# A nanobody interface on 4-nitrophenyl phosphatase

The target is 4-nitrophenyl phosphatase from Pseudomonadota.

Target sequence: MGFRPRGLLLDMDGVLYHGSRLLPHARRFLEATAHLPRVFVTNNPIRTPVEVADHLAALGLPRSDPADVLTSGVATARWLARERPGFRFFAVGADGLHRVLAEHGTEDAENAEFVVVGEGPGLDYDTLSRGIDLIRNGATLVSTNPDPSVDAVVAGRHRVLPGGGALVAPFEVATGLRATTIGKPEPLLFVMALERLGLSAAECVMVGDRPDTDIAGAARVGLRCALVRTGRFLPGASWPAGEPPPDWDVPDLRSLLLRWWRDGVLEQR

Starting nanobody, numbered sequentially like the target: QLQLVESGGGLVQAGGSMRLSCAASRNVKRGVMGWHRQAPGKQRELVAKIGFIGTEYADSVKGRFTISRDNTKNTVYLQMNSLKVEDTAVYYCAATNYKSGEKYWGQGTQVTVSS

Predicted starting complex, target first:
């Protein structure tokens, strides 16, 4: 009997949408796979799960249960809570990261045990200086994700914004220490998604648009992987040397569905 | 190979408390661990489990039992309060391989609740 997934892990940006613009076939894909439980996994720590669920609904997609949305911010908060219950933190990043961390810990710029760097605003001379001081005095440096940059659409124009990897770098340079990195390709987001689904990696597929995070991370944890070329990794690009190949490499979600129907991965219903 | 060793079982009066421990031979911090029990003549049932997304309890033990984890000792605990005769069972520690779904089981520890 051929492979038939019991659950899906989905990246969103570059797969379902670009910012506020729905990608072609995203709605069709979610409808065609609605019989499968699914969890959304993202390195983006900016929004809370509720805000992500609301964003999906605003685009005309089904509103997800926030419990089925796993951000790098949530994964960071859960990891810290497990490592140090009641942890004290100092965070640099968007408000959504601060709120997610505060659900499990206490923000404390003077006595933080962890300096957490995400994405979004808040890095300046003063916050960098505070974070460096905390790290020099024993705080652990944590990065929500390693992404060097992120694509965005701002006022209708493509912009490249600093990712978590870029924002954590000045802390690493100034202290000589490496951050603990939480997000993809590290395993935690994938493991949390499988736990949420109640399924093993062998029973699920990760659908993503990035070779170095989505595909590499999923392959390492034993997930089958589908790459769509609607996001960061464009149709003409060569596969990065040293990265594991995906099980499916397709132009878009429509092509993925057609391949899965042809190969008996899904029944067309 | 992953080995799970339970301890802390024994005889206790109804209304009493007991804590079970499960030591893992290596770190299982990325997987789901938990406790199951099997009463005489019954099937093994989930009692509690703990993972990164939280804890889950059987309805029959909610409010009375608490699962916790100490990752520095590779140990999972089950605190059992307000014990009832119906809680009498062999308690098994379990860990799930997140890649394959395969479960690893301890040998079990007897808990006997007397009236």
């Amino acid at each position: 009997m051929g492979f038939r997934p019991r659950g899906l892990l989905l990246d969103m940006d570059g797969v379902l949408y670009h910012g506020s613009r729905l990608l072609p076939h995203a709605r069709r894909f979610l409808e065609a796979t609605a019989h499968l439980p699914r969890v959304f996994v993202t390195n983006n720590p900016i929004r809370t799960p509720v805000e992500v669920a609301d964003h999906l609904a605003a685009l005309g997609l089904p509103r997800s249960d926030p419990a089925d949305v796993l951000t790098s911010g949530v994964a960071t908060a859960r990891w810290l809570a497990r490592e140090r219950p009641g942890f004290r933190f100092f965070a640099v990043g968007a408000d959504g990261l601060h709120r997610v961390l505060a659900e499990h810990g206490t923000e404390d710029a003077e006595n933080a045990e962890f300096v957490v760097v995400g994405e979004g605003p808040g890095l300046d001379y003063d916050t960098l200086s505070r974070g460096i001081d905390l790290i020099r005095n024993g705080a652990t440096l944590v990065s929500t994700n390693p992404d060097p940059s992120v694509d965005a659409v701002v006022a209708g124009r493509h912009r490249v914004l600093p990712g978590g990897g870029a924002l954590v770098a000045p802390f690493e340079v100034a202290t000589g220490l490496r951050a603990t990195t939480i997000g993809k390709p590290e395993p935690l987001l994938f493991v949390m998604a499988l736990e949420r689904l109640g399924l093993s990696a062998a029973e699920c597929v990760m659908v993503g648009d990035r070779p170095d995070t989505d595909i590499a991370g999923a392959a390492r944890v034993g997930l089958r992987c589908a790459l769509v070329r609607t996001g960061r990794f464009l149709p003409g690009a060569s596969w990065p040397a040293g990265e594991p190949p995906p099980d499916w490499d397709v132009p878009d979600l429509r092509s993925l569905l057609l391949r899965w129907w042809r190969d008996g991965v899904l029944e067309q219903r | 190979q992953l080995q799970l060793v339970e301890s802390g079982g024994g005889l206790v009066q109804a209304g009493g408390s007991m804590r079970l421990s499960c030591a893992a031979s290596r770190n299982v911090k990325r997987g789901v661990m938990g406790w199951h029990r099997q009463a005489p003549g019954k099937q093994r049932e989930l009692v509690a489990k703990i993972g990164f997304i939280g804890t889950e309890y059987a309805d029959s033990v909610k409010g009375r039992f608490t699962i916790s984890r100490d990752n520095t000792k590779n140990t999972v605990y089950l605190q059992m309060n307000s014990l009832k005769v119906e809680d009498t069972a062999v308690y098994y520690c379990a860990a799930t391989n997140y890649k394959s779904g395969e479960k690893y089981w301890g040998q079990g520890t007897q808990v006997t609740v007397s009236s």

All structures and binding effects described here are computed predictions, and none has been measured.

## CDR2 and the target's helices

Round 1 makes the replacement I53V in the binder's CDR2, and predicted binding is reduced. In the starting design, I53 rests against target residues M192, E195 and R196, and its backbone forms a hydrogen bond to E195. Valine keeps the branched shape but is one carbon shorter, so it may cover this helical surface less well. The variant cannot be placed reliably on the target, so the explanation is tentative. The starting design remains the parent, meaning the best design so far.

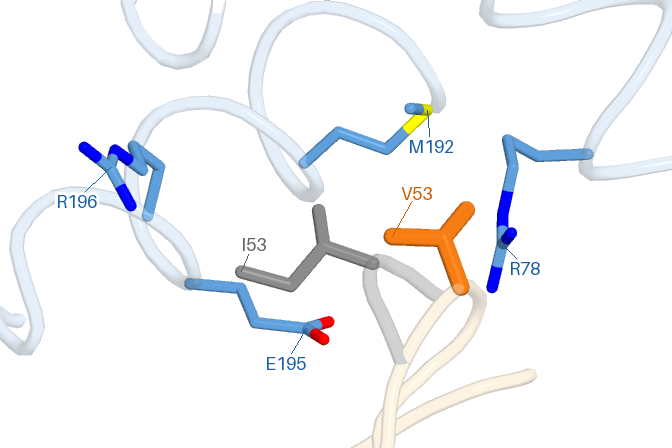
I53V is laid onto the parent's pose, with the old side chain in gray, the new one in orange and target residues R78, M192, E195 and R196 in blue. Dashes in these pictures mark polar contacts in a single prediction; the description keeps to bonds found in a majority of the models.

Round 2 makes I53L, and predicted binding is improved. Leucine touches the same target residues and keeps the backbone hydrogen bond, while binder G51 gains a backbone hydrogen bond to target R82. Leucine is as large as isoleucine but branches farther from the backbone, which may let the loop settle more comfortably. I53L is carried forward.

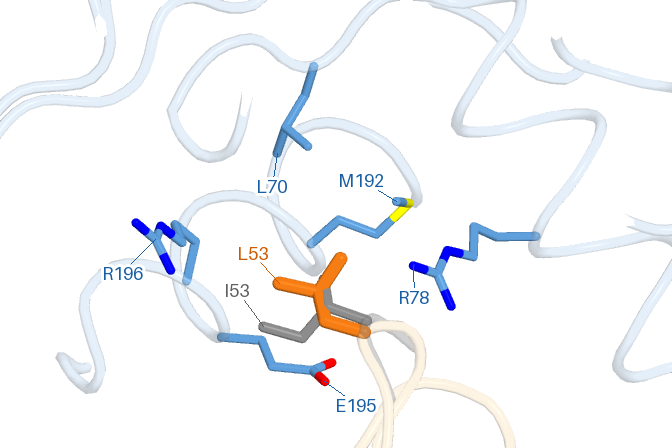
I53L is shown with target residues L70, R78, M192, E195 and R196.

Round 3 combines F52L/S100Y, and predicted binding is greatly reduced. The parent's F52 spans two target helices, touching W79 and R82 on one and L188 and M192 on the other, while its backbone bonds to E195. Binder S100, in CDR3, only grazes target S200. Leucine may fill the ring's space poorly, or tyrosine may crowd the edge of the site, but the variant has no dependable pose and the two effects cannot be separated.

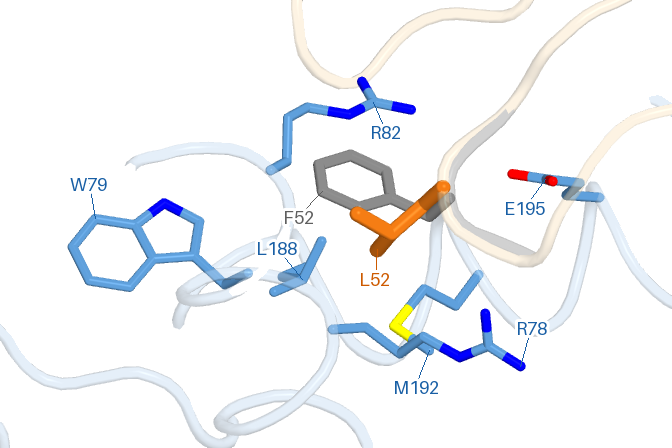
F52L is overlaid on the parent's pose among target W79, R82, L188 and M192.

Round 4 tests F52E, which leaves predicted binding greatly reduced. Glutamate could in principle pair with target R82, yet no convincing complex emerges. In this parent, the charge apparently does not compensate for the ring's contacts with target W79, L188 and M192.

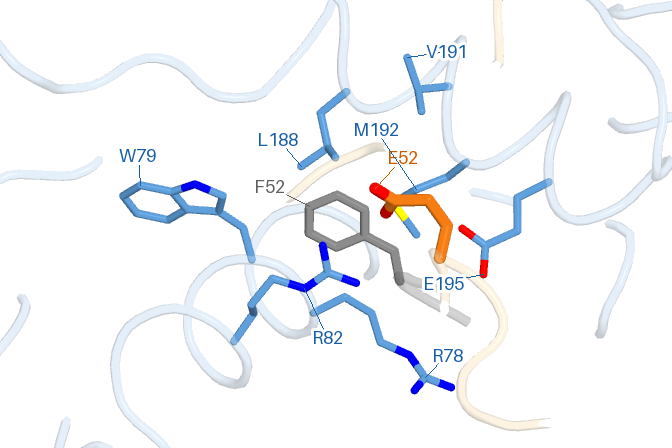
F52E is placed on the parent's pose near target W79, R82, L188, V191 and M192.

With F52D in round 5, predicted binding is again greatly reduced. Aspartate carries the same charge on a shorter side chain, offering even less nonpolar surface to target L188 and M192. That may be the difficulty, although the variant's own contacts are uncertain.

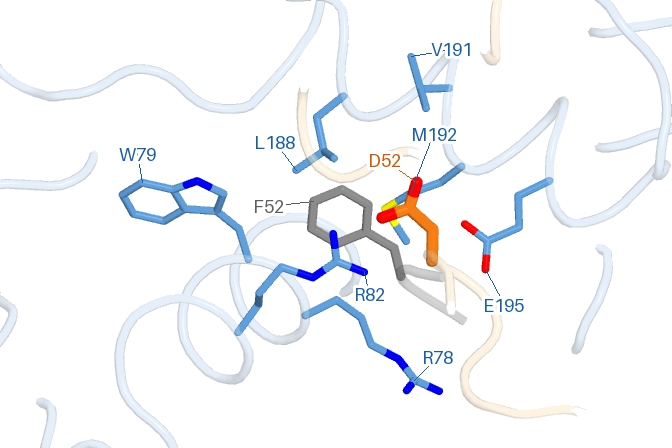
F52D is laid onto the parent's pose beside target W79, R82, L188 and M192.

Round 6 pairs F52Y/G101R, and predicted binding is sharply reduced. Tyrosine keeps the ring but adds a hydroxyl that needs room and a polar partner. Arginine adds bulk and charge where binder G101 scarcely reaches target S200. Either could explain why the variant finds no clear placement.

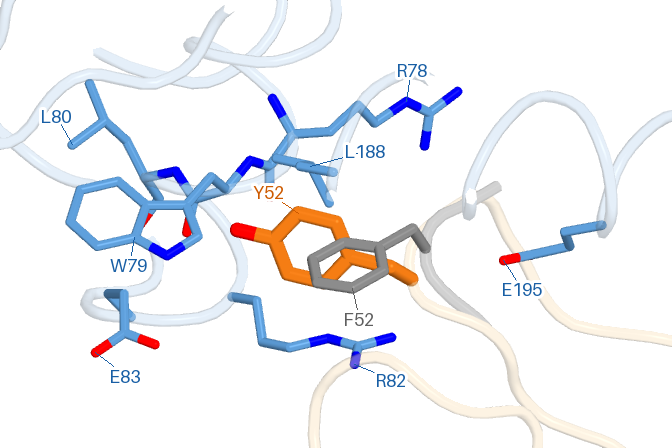
F52Y is overlaid on the parent's pose with target W79, L80, R82, E83 and L188.

## CDR3 and the surface around target A201

Round 7 introduces K99V, and predicted binding is improved. The parent's K99 makes backbone-to-backbone hydrogen bonds with target A201 and A202, bonds to the backbone of R220 and leans on V221. Valine retains only the V221 contact in this model. Meanwhile binder Y98 shifts from target V191 and V221 toward L194 and E195, and binder framework residue N71 gains a hydrogen bond to the backbone of target R82.

The contacts at position 99 alone do not explain the gain. A compact nonpolar side chain may suit target V221, or the wider rearrangement may matter more. The parent now carries I53L/K99V.

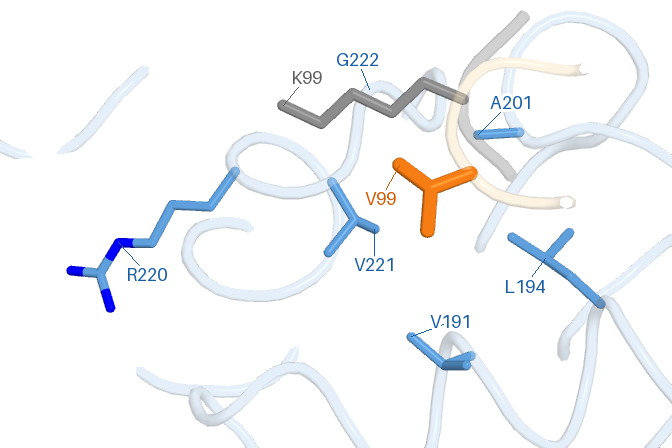
K99V is shown with target V191, L194, A201, R220, V221 and G222.

Round 8 makes G54Y/Y98F, and predicted binding is greatly reduced. In the parent, Y98 lies against target L194, E195, G198 and L199 and pairs its backbone with that of A201, while G54 just brushes target R78. The variant loses a hydroxyl in CDR3 and trades a flexible CDR2 glycine for a large ring. Its pose is unresolved, and neither replacement can be singled out.

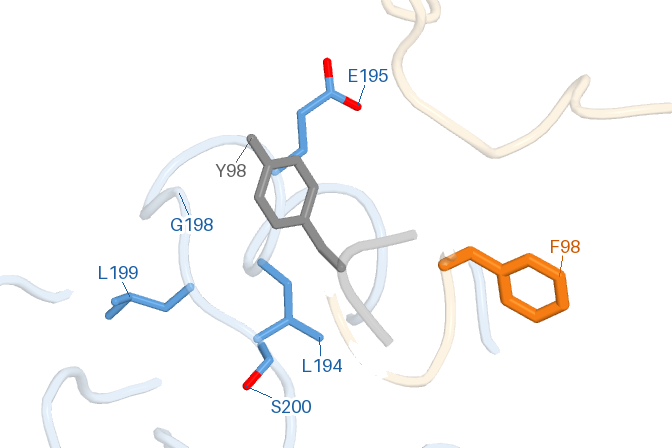
Y98F is placed on the parent's pose against target L194, E195, G198, L199 and S200.

For G51A/Y98H in round 9, predicted binding is also greatly reduced. Histidine offers a smaller, more polar ring to the surface around target L194. Binder G51 makes only glancing contact with target E195, but an added methyl group could disturb the neighbouring binder residues 52 and 53. Without a trustworthy pose, both explanations stay open.

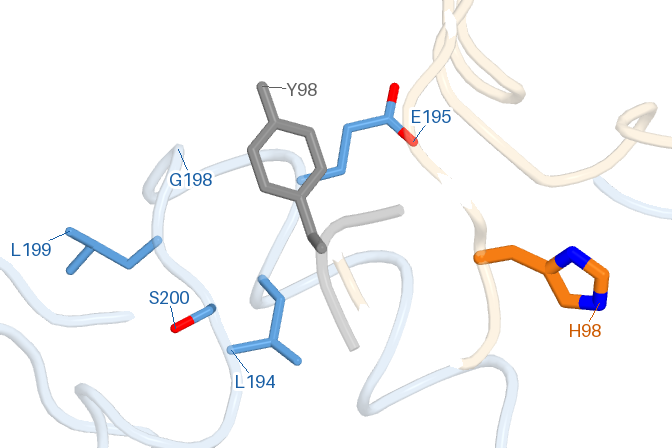
Y98H is laid onto the parent's pose near target L194, E195, G198 and L199.

Round 10 tests V28E/Y98D, giving strongly reduced predicted binding. Aspartate removes the binder's Y98 ring and would bring negative charge near target E195. Binder V28, in CDR1, bonds to target R82 through its backbone, an arrangement that glutamate might alter. No reliable complex is obtained. Each Y98 variant includes a second replacement, so the case for tyrosine is only suggestive.

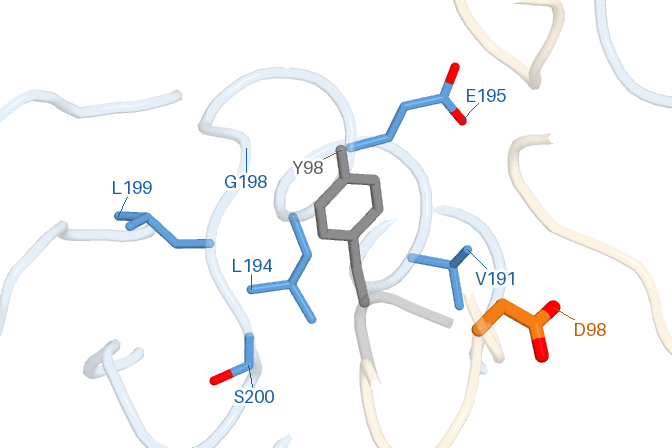
Y98D is overlaid on the parent's pose beside target V191, L194, E195 and L199.

## Across the three binding loops

Round 11 applies F52E to the I53L/K99V parent, and predicted binding is greatly reduced. Here binder F52 still touches target W79, R82, L188 and M192, with backbone hydrogen bonds to R78 and E195. As in round 4, the glutamate variant lacks a credible pose, so K99V does not appear to make the ring dispensable.

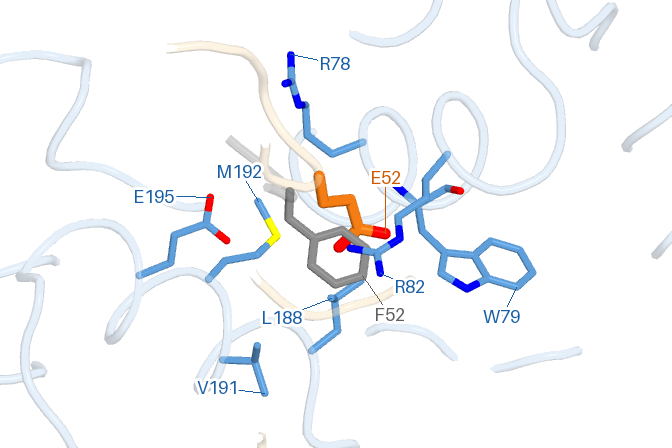
F52E is placed on the parent's pose among target R78, W79, R82, L188, M192 and E195.

Round 12 combines R30K/G51Y, and predicted binding is sharply reduced. Binder R30, in CDR1, rests on target P187, and lysine preserves its charge while changing its shape. Tyrosine at binder position 51 is the more drastic change chemically and may crowd the region near target E195. The variant cannot be positioned with confidence, and the cause is not isolated.

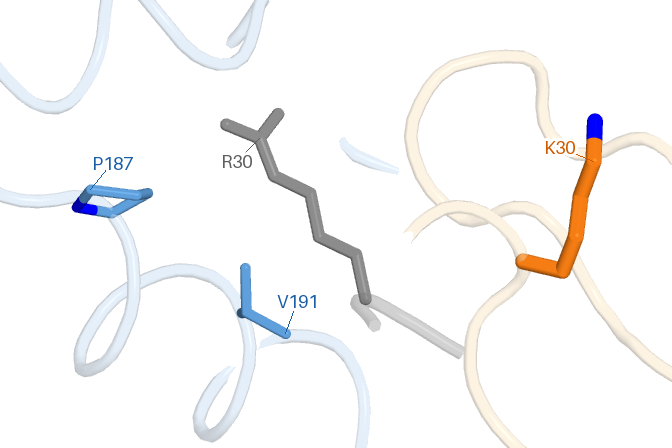
R30K is laid onto the parent's pose next to target P187 and V191.

With V99E in round 13, predicted binding is greatly reduced. The parent's valine makes a nonpolar contact with target V221, whereas the glutamate variant has no settled pose. Both lysine and valine allow a modelled complex, so the trouble may be negative charge in particular, perhaps because backbone carbonyls of the target lie nearby.

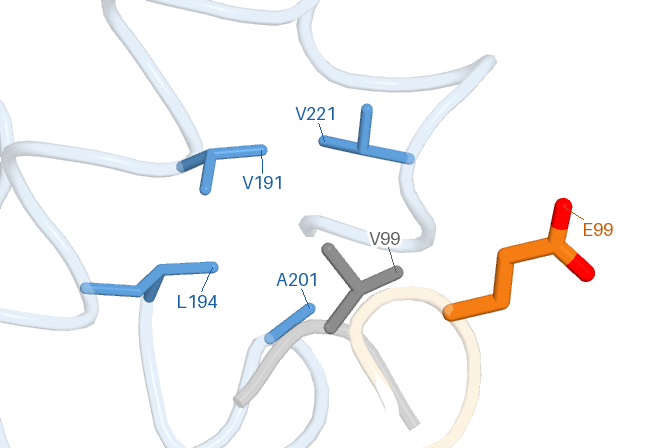
V99E is overlaid on the parent's pose with target V191, L194, A201 and V221.

Round 14 combines R30L/F52E, and predicted binding is improved. Binder L30 gives up the contact with target P187 and makes no lasting one in its place. Binder E52 forms a salt bridge with target R82, lies against L188, V191 and M192, and keeps the backbone hydrogen bond to E195. Elsewhere, binder K29 gains a hydrogen bond to the backbone of target R220, and binder N71 loses its bond to R82. Binder Y98 moves back from target L194 and E195 to V191 and V221.

Compare round 11, which puts F52E alone into the same parent. The two variants differ only by R30L, so the outcome with glutamate depends on position 30. Perhaps binder R30 competes for the glutamate, or holds the loops where the salt bridge cannot form. R30L is not tested alone, so the gain over the parent belongs to the pair, and both are carried forward.

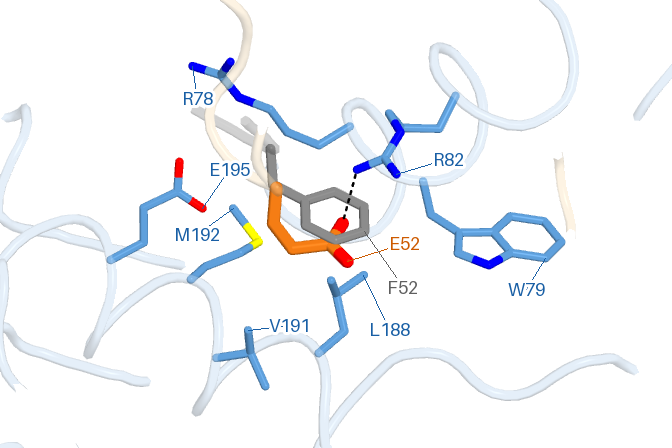
F52E is shown with target R78, W79, R82, L188, V191, M192 and E195.

Round 15 makes L53W, and predicted binding is greatly reduced. The parent's L53 fits against target M192, E195 and R196, with backbone hydrogen bonds to R78 and E195. Tryptophan is probably too bulky to preserve this arrangement, although there is no reliable pose to confirm it. Leucine stays.

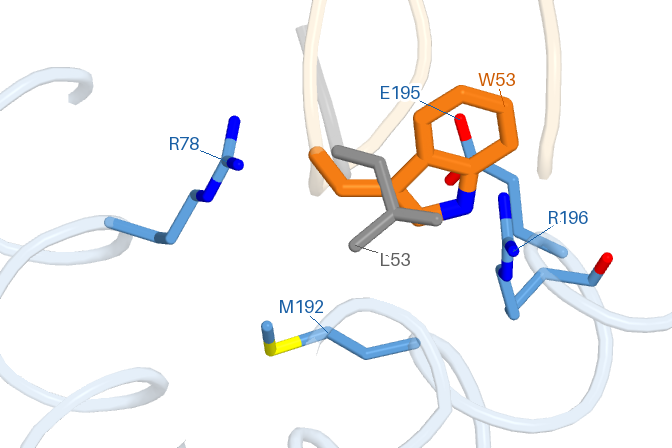
L53W is placed on the parent's pose against target R78, M192, E195 and R196.

## The interface as a whole

The best design comes from round 14 and carries R30L/F52E/I53L/K99V. Its predicted binding is greatly improved over the starting design, and its interface is modelled with confidence.

Final sequence: QLQLVESGGGLVQAGGSMRLSCAASRNVKLGVMGWHRQAPGKQRELVAKIGELGTEYADSVKGRFTISRDNTKNTVYLQMNSLKVEDTAVYYCAATNYVSGEKYWGQGTQVTVSS

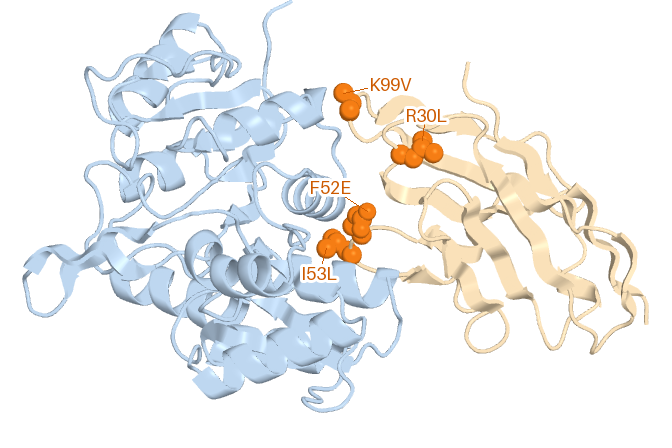
The whole final complex is shown with the target in pale blue, the binder in pale orange and the side chains of R30L/F52E/I53L/K99V as orange spheres.

The predictions favor a binder that sets CDR2 against the target helices bearing R82 and M192. At binder position 53, leucine suits the surface of target M192, E195 and R196 better than isoleucine, while smaller valine and larger tryptophan are disfavored. Position 52 calls for a side chain that reaches both target R82 and the nonpolar patch at L188 and M192. Phenylalanine serves alongside binder R30, but the preferred combination is glutamate with leucine at position 30.

In CDR3, the predictions favor keeping tyrosine at position 98, against target V191 and V221, and placing valine at 99. In the final model, the backbone of this segment pairs with target A201 and A202. CDR1 adds support, with K29 bonding to the backbone of target R220 and V32 touching target E195.

The predictions argue against an acidic residue at binder position 52 while R30 remains, and against glutamate at 99. They also suggest caution in enlarging binder G51, G54, S100 or G101 and in replacing Y98, though that evidence comes only from paired replacements.